Client: How does a small protein grip a surface where acidic side chains and lysines lie among hydrophobic patches? Covering the patches means approaching the charges, and taking a charge out of water is costly. My target is a CdiI immunity protein domain-containing protein from Alicyclobacillus cellulosilyticus.

The target sequence: MRSHLQYGEVINLIMENLNHLKDFLVGYWHMDVESTESGLKDVFKEMDKDAIQKMVLLIDRFLGSTDIDEDKIKFIEYCTDVYYPDMEPIQWLKHIREKLYDYVVRH

My starting minibinder, 93 residues long: SATDELLRRKRYFEQMGEPSEEGIRRMRESLERFADKYIEDPEDRAAFEELVDEVEEEMREGLREGPEAYEKAFKKAWRKLFRRVGKIEIKDV

Backbone model:
């Protein structure tokens, strides 16, 4: 069952992980979002800690991937459409990740 | 993905949508077709329908108030739509 679709399934799993990160970034920071912190406030109100912890892991996997920075930047910009902070996109996502991590650890 | 398809529809109505009752109706119809195709869970589908009703009314209110209010209502509506679809796609919450 798995053997003949292994290559295609691995690519699909990688894309599925990016889709979850995409869903998160689009959901909270796409379009006219007033600030990074406004999006974070909504995340903390709407997502439980287990879901936030899973998102931290997805962000770490994305940031730690072997993709070149230009491709990572394009992905973040595609998701957010409007970019508010005075940070380049990768730095911004690291900032988001740290805020999510701090929230999870606080309790 | 459902999020990519929703983005494509947002871009279409952002560029081509008319600020009118007819334009709002066309947008609703597109969202109904989207939901029928991409939202399988009946409870999620029903909740999405309620959201569509809400954003349609908000856009109609914005339409009555003028172009600036309509643009704000459009952005708010689509932000809510993206938020809902993102939550449906993010399982194990």
């Amino acid at each position: 069952m798995r053997s003949h679709l292994q290559y295609g399934e691995v690519i699909n799993l990688i894309m599925e992980n990016l889709n979850h990160l995409k869903d998160f970034l689009v959901g909270y920071w796409h379009m006219d979002v007033e600030s990074t912190e406004s999006g974070l406030k909504d995340v903390f109100k709407e997502m439980d800690k287990d879901a936030i912890q899973k998102m931290v892991l997805l962000i770490d996997r994305f940031l730690g991937s072997t993709d070149i920075d230009e491709d990572k930047i394009k992905f973040i910009e595609y998701c957010t459409d409007v970019y508010y902070p005075d940070m380049e996109p990768i730095q911004w996502l690291k900032h988001i990740r740290e805020k999510l991590y701090d929230y999870v650890v606080r309790h | 993905s459902a999020t990519d398809e929703l983005l494509r529809r947002k871009r279409y109505f952002e560029q081509m949508g008319e600020p009118s009752e007819e334009g709002i109706r066309r947008m609703r119809e597109s969202l109904e077709r989207f939901a029928d195709k991409y939202i399988e869970d009946p409870e999620d589908r029903a909740a999405f329908e309620e959201l569509v009703d809400e954003v349609e009314e908000e856009m109609r209110e914005g339409l009555r108030e003028g172009p600036e209010a309509y643009e704000k209502a459009f952005k708010k509506a689509w932000r809510k739509l993206f938020r809902r679809v993102g939550k449906i796609e993010i399982k194990d919450v």

Consultant: The binder meets that surface mainly through its first and fourth helices. All structures and outcomes here are computed predictions, not measurements, and real binding may differ. Each mutant is made from, and compared with, the best design so far, which I call the reference.

Client: What does S1L/K10R do?

Consultant: Binder Ser1, at the tip of the chain, only grazes target Asn19 and Lys22. Binder Lys10, in helix 1, lies against target His30 and Met31, with a hydrogen bond to that histidine and a salt bridge to target Asp81. The mutant scores below the starting design, which remains the reference. No reliable binding pose emerges, so contacts cannot explain the loss, and either mutation could be responsible.

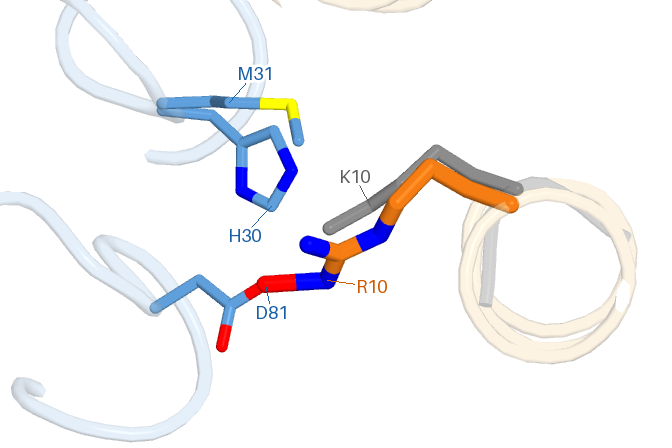
K10R beside target His30, Met31 and Asp81, with the old side chain in gray, the new one in orange and target residues in blue. Dashes in these pictures mark polar contacts in a single prediction; the text goes by what most predictions agree on, which may be fewer bonds.

Client: How about R83L, in helix 4?

Consultant: Binder Arg83 forms salt bridges with target Asp42 and Glu46, hydrogen-bonds to the backbone of target Gly27 and rests against target Tyr28. Leucine here is predicted to diminish binding, and the binder's placement becomes uncertain. Arginine's flat, positive end can serve several oxygen atoms at once. Leucine offers neither charge nor hydrogen bond donors, which probably accounts for the loss.

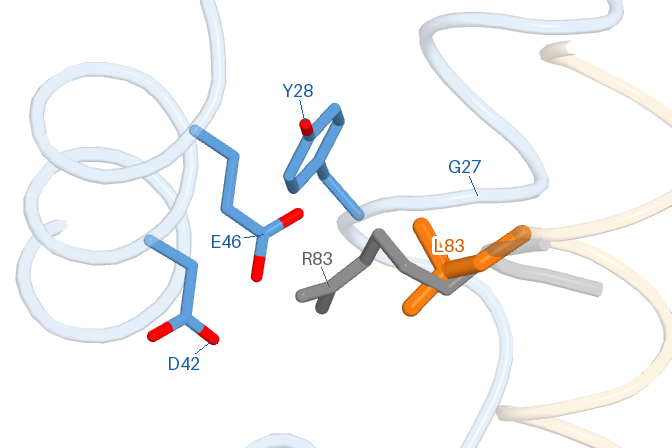
R83L with target Gly27, Tyr28, Asp42 and Glu46.

Client: And R79A/R83E/E89A?

Consultant: All three sit in binder helix 4. Arg79 touches target Val33, Arg83 holds the two target acids, and Glu89 lies against target Asp23, a like charge. Predicted affinity is lower, and the model settles on no clear complex. I suspect the glutamate at 83, which would face two negative charges, but this mutant cannot separate the three effects.

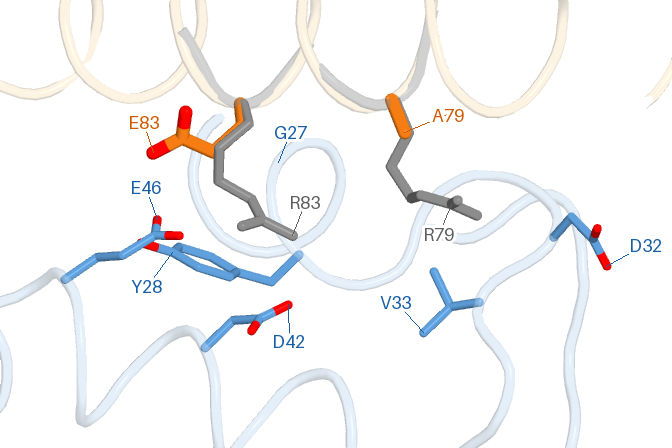
R83E and R79A, overlaid on the reference pose, with target Gly27, Tyr28, Asp32, Val33, Asp42 and Glu46.

Client: What happens with T3M?

Consultant: Binder Thr3, early in helix 1, sits against target Lys22 and Val26 and hydrogen-bonds to target Asp23. The mutant scores above the reference and takes its place. Met3 gives up the hydrogen bond but keeps both other contacts. Its longer, flexible side chain may cover the valine and the lysine's hydrocarbon stem better, and a hydrogen bond that competes with water can be worth little.

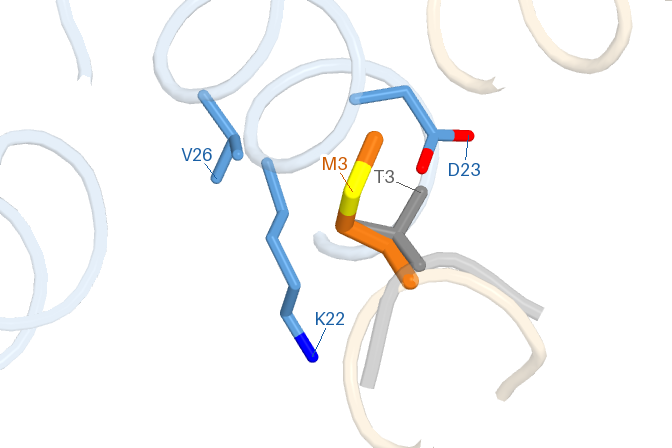
T3M with target Lys22, Asp23 and Val26.

Client: With Met3 in place, what about M3P/F82L?

Consultant: Binder Met3 covers target Lys22 and Val26, while binder Phe82 reaches from helix 4 to the same valine and target His30. Predicted affinity is far lower, with no dependable pose. Proline could disturb the start of the helix, and leucine lacks the broad face of an aromatic ring. Either might loosen the packing around that valine.

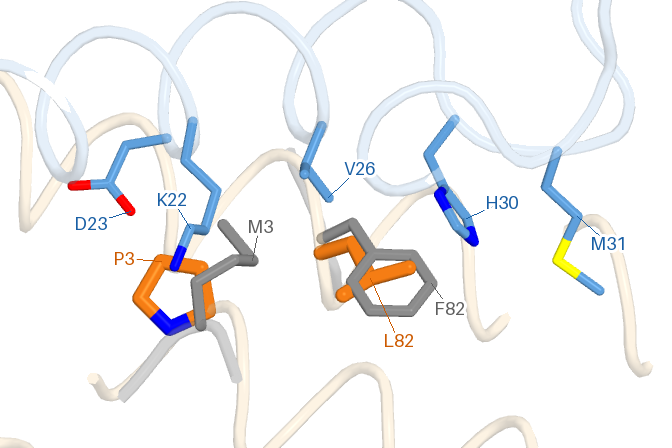
F82L and M3P, overlaid on the reference pose, with target Lys22, Asp23, Val26, His30 and Met31.

Client: What does K87N do?

Consultant: Binder Lys87, a helical turn beyond Arg83, makes a salt bridge with target Glu46. The mutant scores about level with the reference, so lysine stays. Asn87 hydrogen-bonds to target Tyr28 and Glu46, which suggests that a neutral polar group can stand in for the charge at this position.

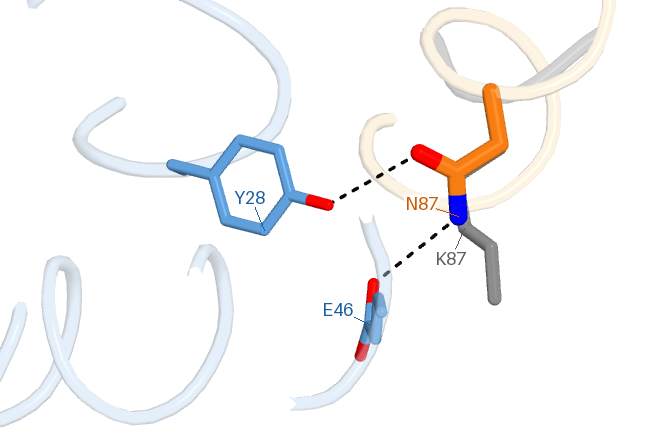
K87N with target Tyr28 and Glu46.

Client: And R79V/R83D?

Consultant: Binder Arg79 leans on target Val33, and binder Arg83 links the target's Gly27 backbone, Asp42 and Glu46. This pair is predicted to diminish binding greatly, and the resulting complex is too uncertain to read. Aspartate would bring a negative charge to an acidic patch, and valine is a relatively poor helix former, so both could contribute.

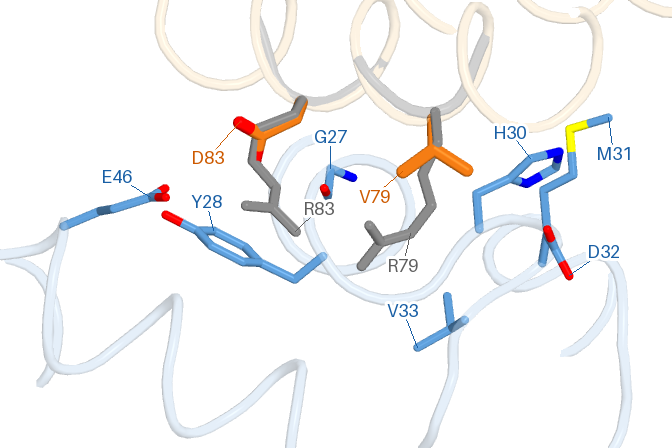
R83D and R79V, overlaid on the reference pose, with target Gly27, Tyr28, His30, Met31, Asp32, Val33 and Glu46.

Client: What about R79E alone?

Consultant: It replaces the binder arginine that touches target Val33. The mutant scores far below the reference and has no trustworthy pose. That one lost contact hardly explains so large a drop. Repulsion is a plausible cause, since target Asp32 and Asp42 are in the neighborhood.

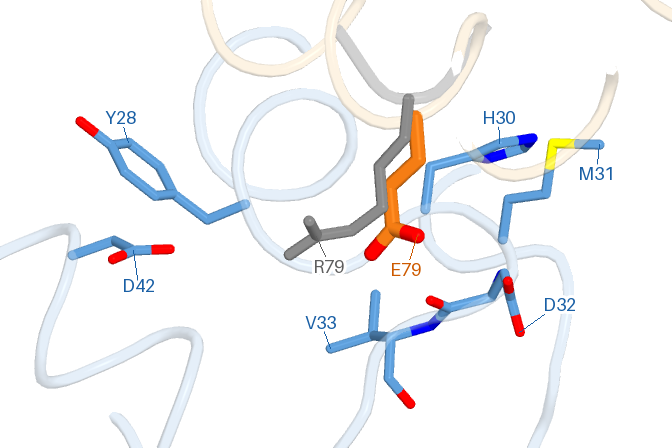
R79E, overlaid on the reference pose, with target Tyr28, His30, Met31, Asp32, Val33 and Asp42.

Client: How does R83F fare?

Consultant: Besides its salt bridges and its hydrogen bond to the target backbone, binder Arg83 lies against target Tyr28. With phenylalanine, predicted affinity is much lower, and no convincing arrangement appears. A ring might suit the tyrosine, but it cannot replace the polar bonds. Together with the leucine result, this implies that hydrophobic bulk is not enough here.

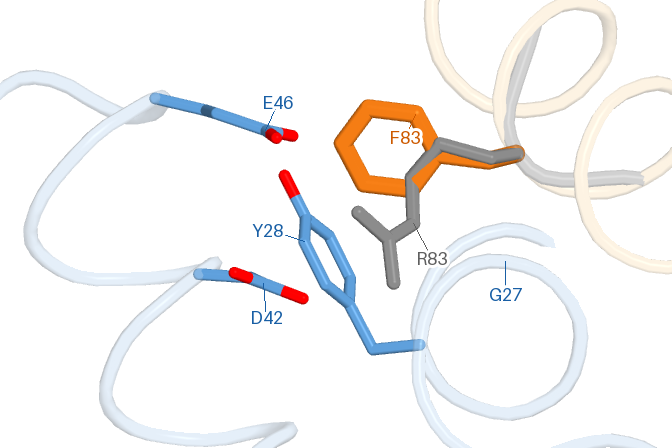
R83F, overlaid on the reference pose, with target Gly27, Tyr28, Asp42 and Glu46.

Client: What about M3T/K10R/E89R?

Consultant: In the reference, binder Met3 covers target Lys22 and Val26, binder Lys10 touches target Met31 and pairs with target Asp81, and binder Glu89 sits by target Asp23. The combination scores below the reference. Yet Thr3 regains its hydrogen bond to target Asp23, Arg89 forms a salt bridge with that same acid, and Arg10 keeps the lysine's contacts while hydrogen-bonding to target His30. These contacts do not explain the decline, though undoing the favorable T3M may be part of it. Extra polar bonds do not guarantee a better design.

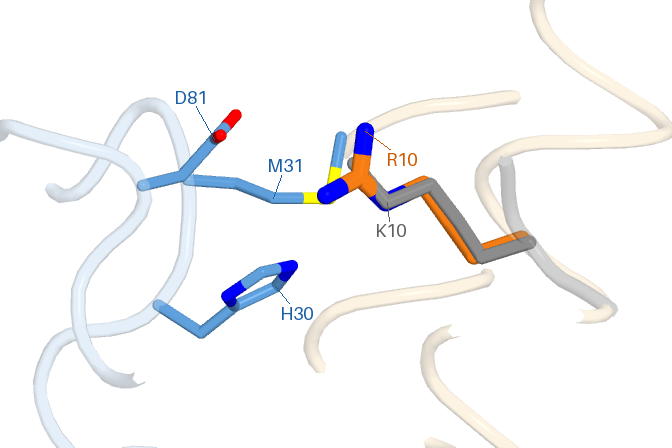
K10R with target His30, Met31 and Asp81.

Client: And E89M?

Consultant: Binder Glu89 holds its negative charge close to that of target Asp23. Methionine is predicted to boost binding, and this mutant becomes the reference, carrying T3M/E89M. Met89 still lies against the aspartate, so the likely benefit is keeping the contact while removing the repulsion.

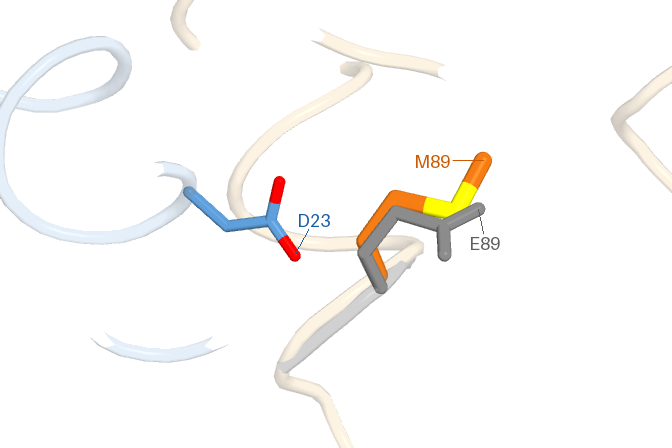
E89M with target Asp23.

Client: What does D4L/R11F do in helix 1?

Consultant: Binder Asp4 forms a salt bridge with target Lys22 and a hydrogen bond with target Tyr78, and binder Arg11 rests on that tyrosine. The mutant scores far below the reference, and its position on the target is unresolved. Leucine can make neither of the aspartate's polar bonds, a reasonable explanation, although R11F may share the blame.

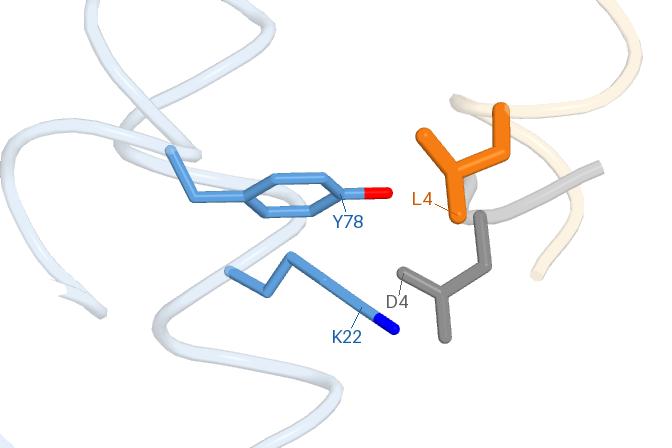
D4L with target Lys22 and Tyr78.

Client: What about D4K by itself?

Consultant: This changes only the binder aspartate that joins target Lys22 and Tyr78. Predicted affinity is far lower, again without a reliable pose. Lysine would set one positive charge against another, and it cannot accept a hydrogen bond from the tyrosine. This corner of the target appears to prefer an acid.

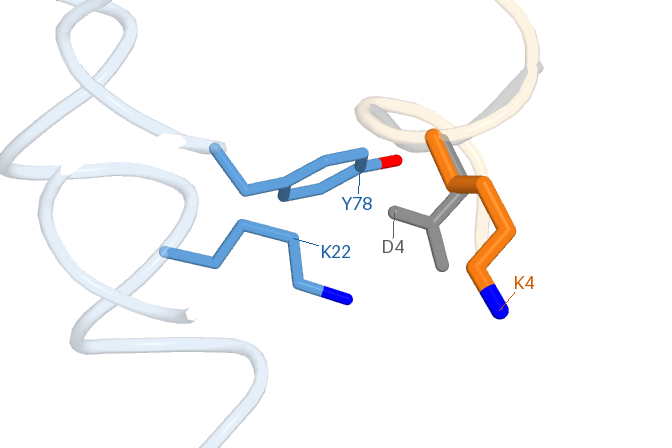
D4K, overlaid on the reference pose, with target Lys22 and Tyr78.

Client: How does K75R compare?

Consultant: Binder Lys75, in helix 4, only brushes target Met31 in the reference. Predicted affinity is essentially unchanged, and the mutation is not carried forward. Arg75 does settle against target Met31 and Asp32, forming a salt bridge with the latter. Perhaps the cost of ordering a flexible side chain and displacing water cancels the gain.

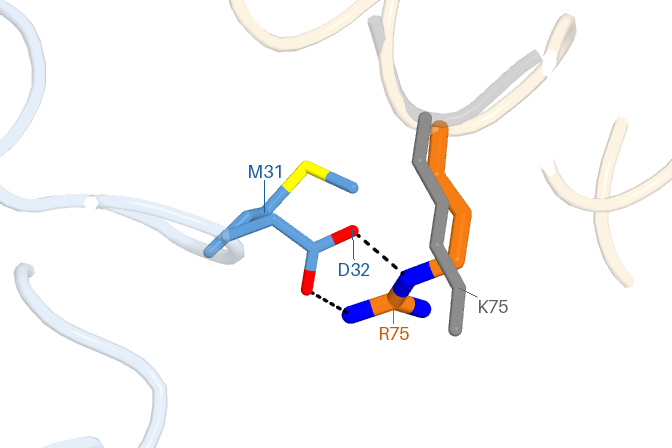
K75R with target Met31 and Asp32.

Client: And G86A/V93L?

Consultant: Binder Gly86, in helix 4, makes only faint contact with target Asp23 and Gly27. Binder Val93, at the end of the chain, touches target His20 and Lys54. The pair scores above the reference, and both mutations are kept. Leu93 retains those contacts, reaches target Ala51 and adds a backbone hydrogen bond with target Lys54, while Ala86 stays in light contact. Leucine's longer reach may help, and so may alanine's stronger preference for a helix, but neither is tested alone.

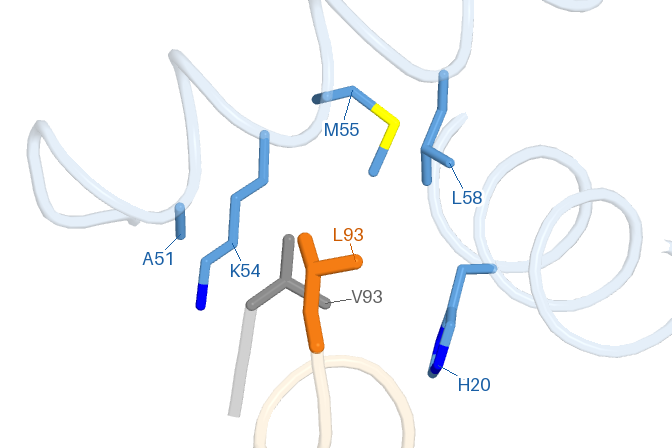
V93L with target His20, Ala51, Lys54, Met55 and Leu58.

Client: What about K10G/R79A/I90L?

Consultant: In this reference, binder Lys10 hydrogen-bonds to target His30 and pairs with target Asp81, binder Arg79 hydrogen-bonds to that histidine's backbone, and both touch target Met31. Binder Ile90, in helix 4, lies on target Asp23 and Phe24. Together the mutations are predicted to boost binding, making this the new reference. Gly10 has no stable target contact and Ala79 only skims the surface, but binder Lys75 and Trp78 now press against target Met31. Leu90 keeps the isoleucine's partners and adds target His20. Removing two long side chains may let helix 4 fit more closely around the methionine, though no single mutation can be credited.

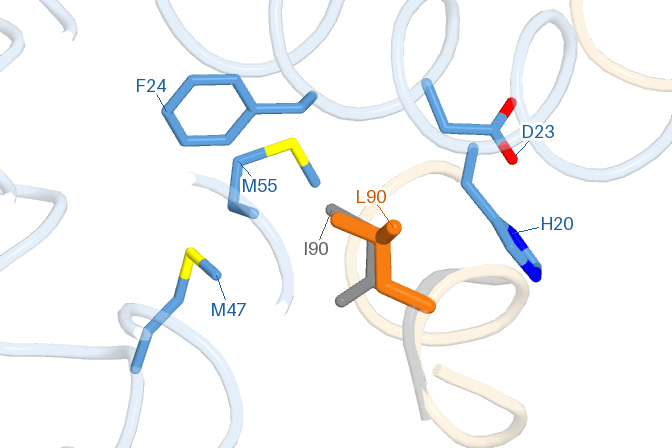
I90L with target His20, Asp23, Phe24, Met47 and Met55.

Client: Which design is best overall?

Consultant: That one, which carries T3M/K10G/R79A/G86A/E89M/I90L/V93L. It scores far above the starting design, and its interface is predicted with confidence.

Its sequence: SAMDELLRRGRYFEQMGEPSEEGIRRMRESLERFADKYIEDPEDRAAFEELVDEVEEEMREGLREGPEAYEKAFKKAWAKLFRRVAKIMLKDL

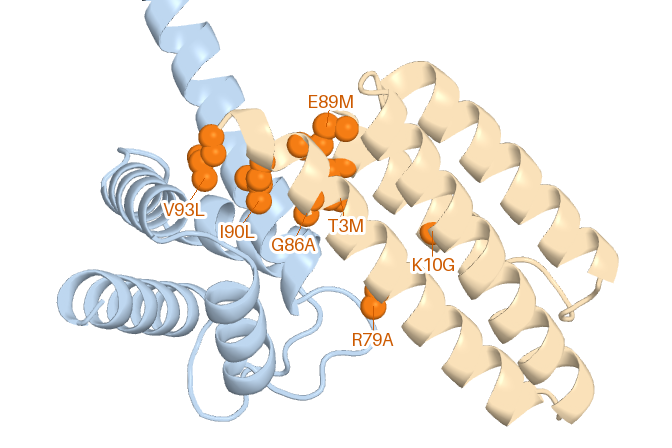
The whole final complex, with the target in pale blue, the binder in pale orange and side chains that differ from the start as orange spheres.

Client: So what does this target want from a binder?

Consultant: The predictions favor two charged anchors. One is arginine at binder position 83, for the target's Asp42, Glu46 and Gly27 backbone. The other is aspartate at binder position 4, for target Lys22 and Tyr78.

Around these, they favor hydrophobic side chains. Binder Met3, Leu7 and Phe82 cover target Val26, while binder Phe74, Trp78 and Phe82 gather around target Met31. Further along, binder Ala86, Met89 and Leu90 offer uncharged contact to target Asp23, and binder Leu93 reaches target His20, Ala51 and Lys54. Other binder positions are more forgiving: 87 takes lysine or asparagine, 75 takes lysine or arginine, and 10 and 79 can be small, at least together and alongside Leu90.

On the binder, the predictions argue against hydrophobic or acidic replacements at 83, a positive charge at 4, and glutamate at 79 or 89. They also give no reason to assume that an added salt bridge will help simply because it forms.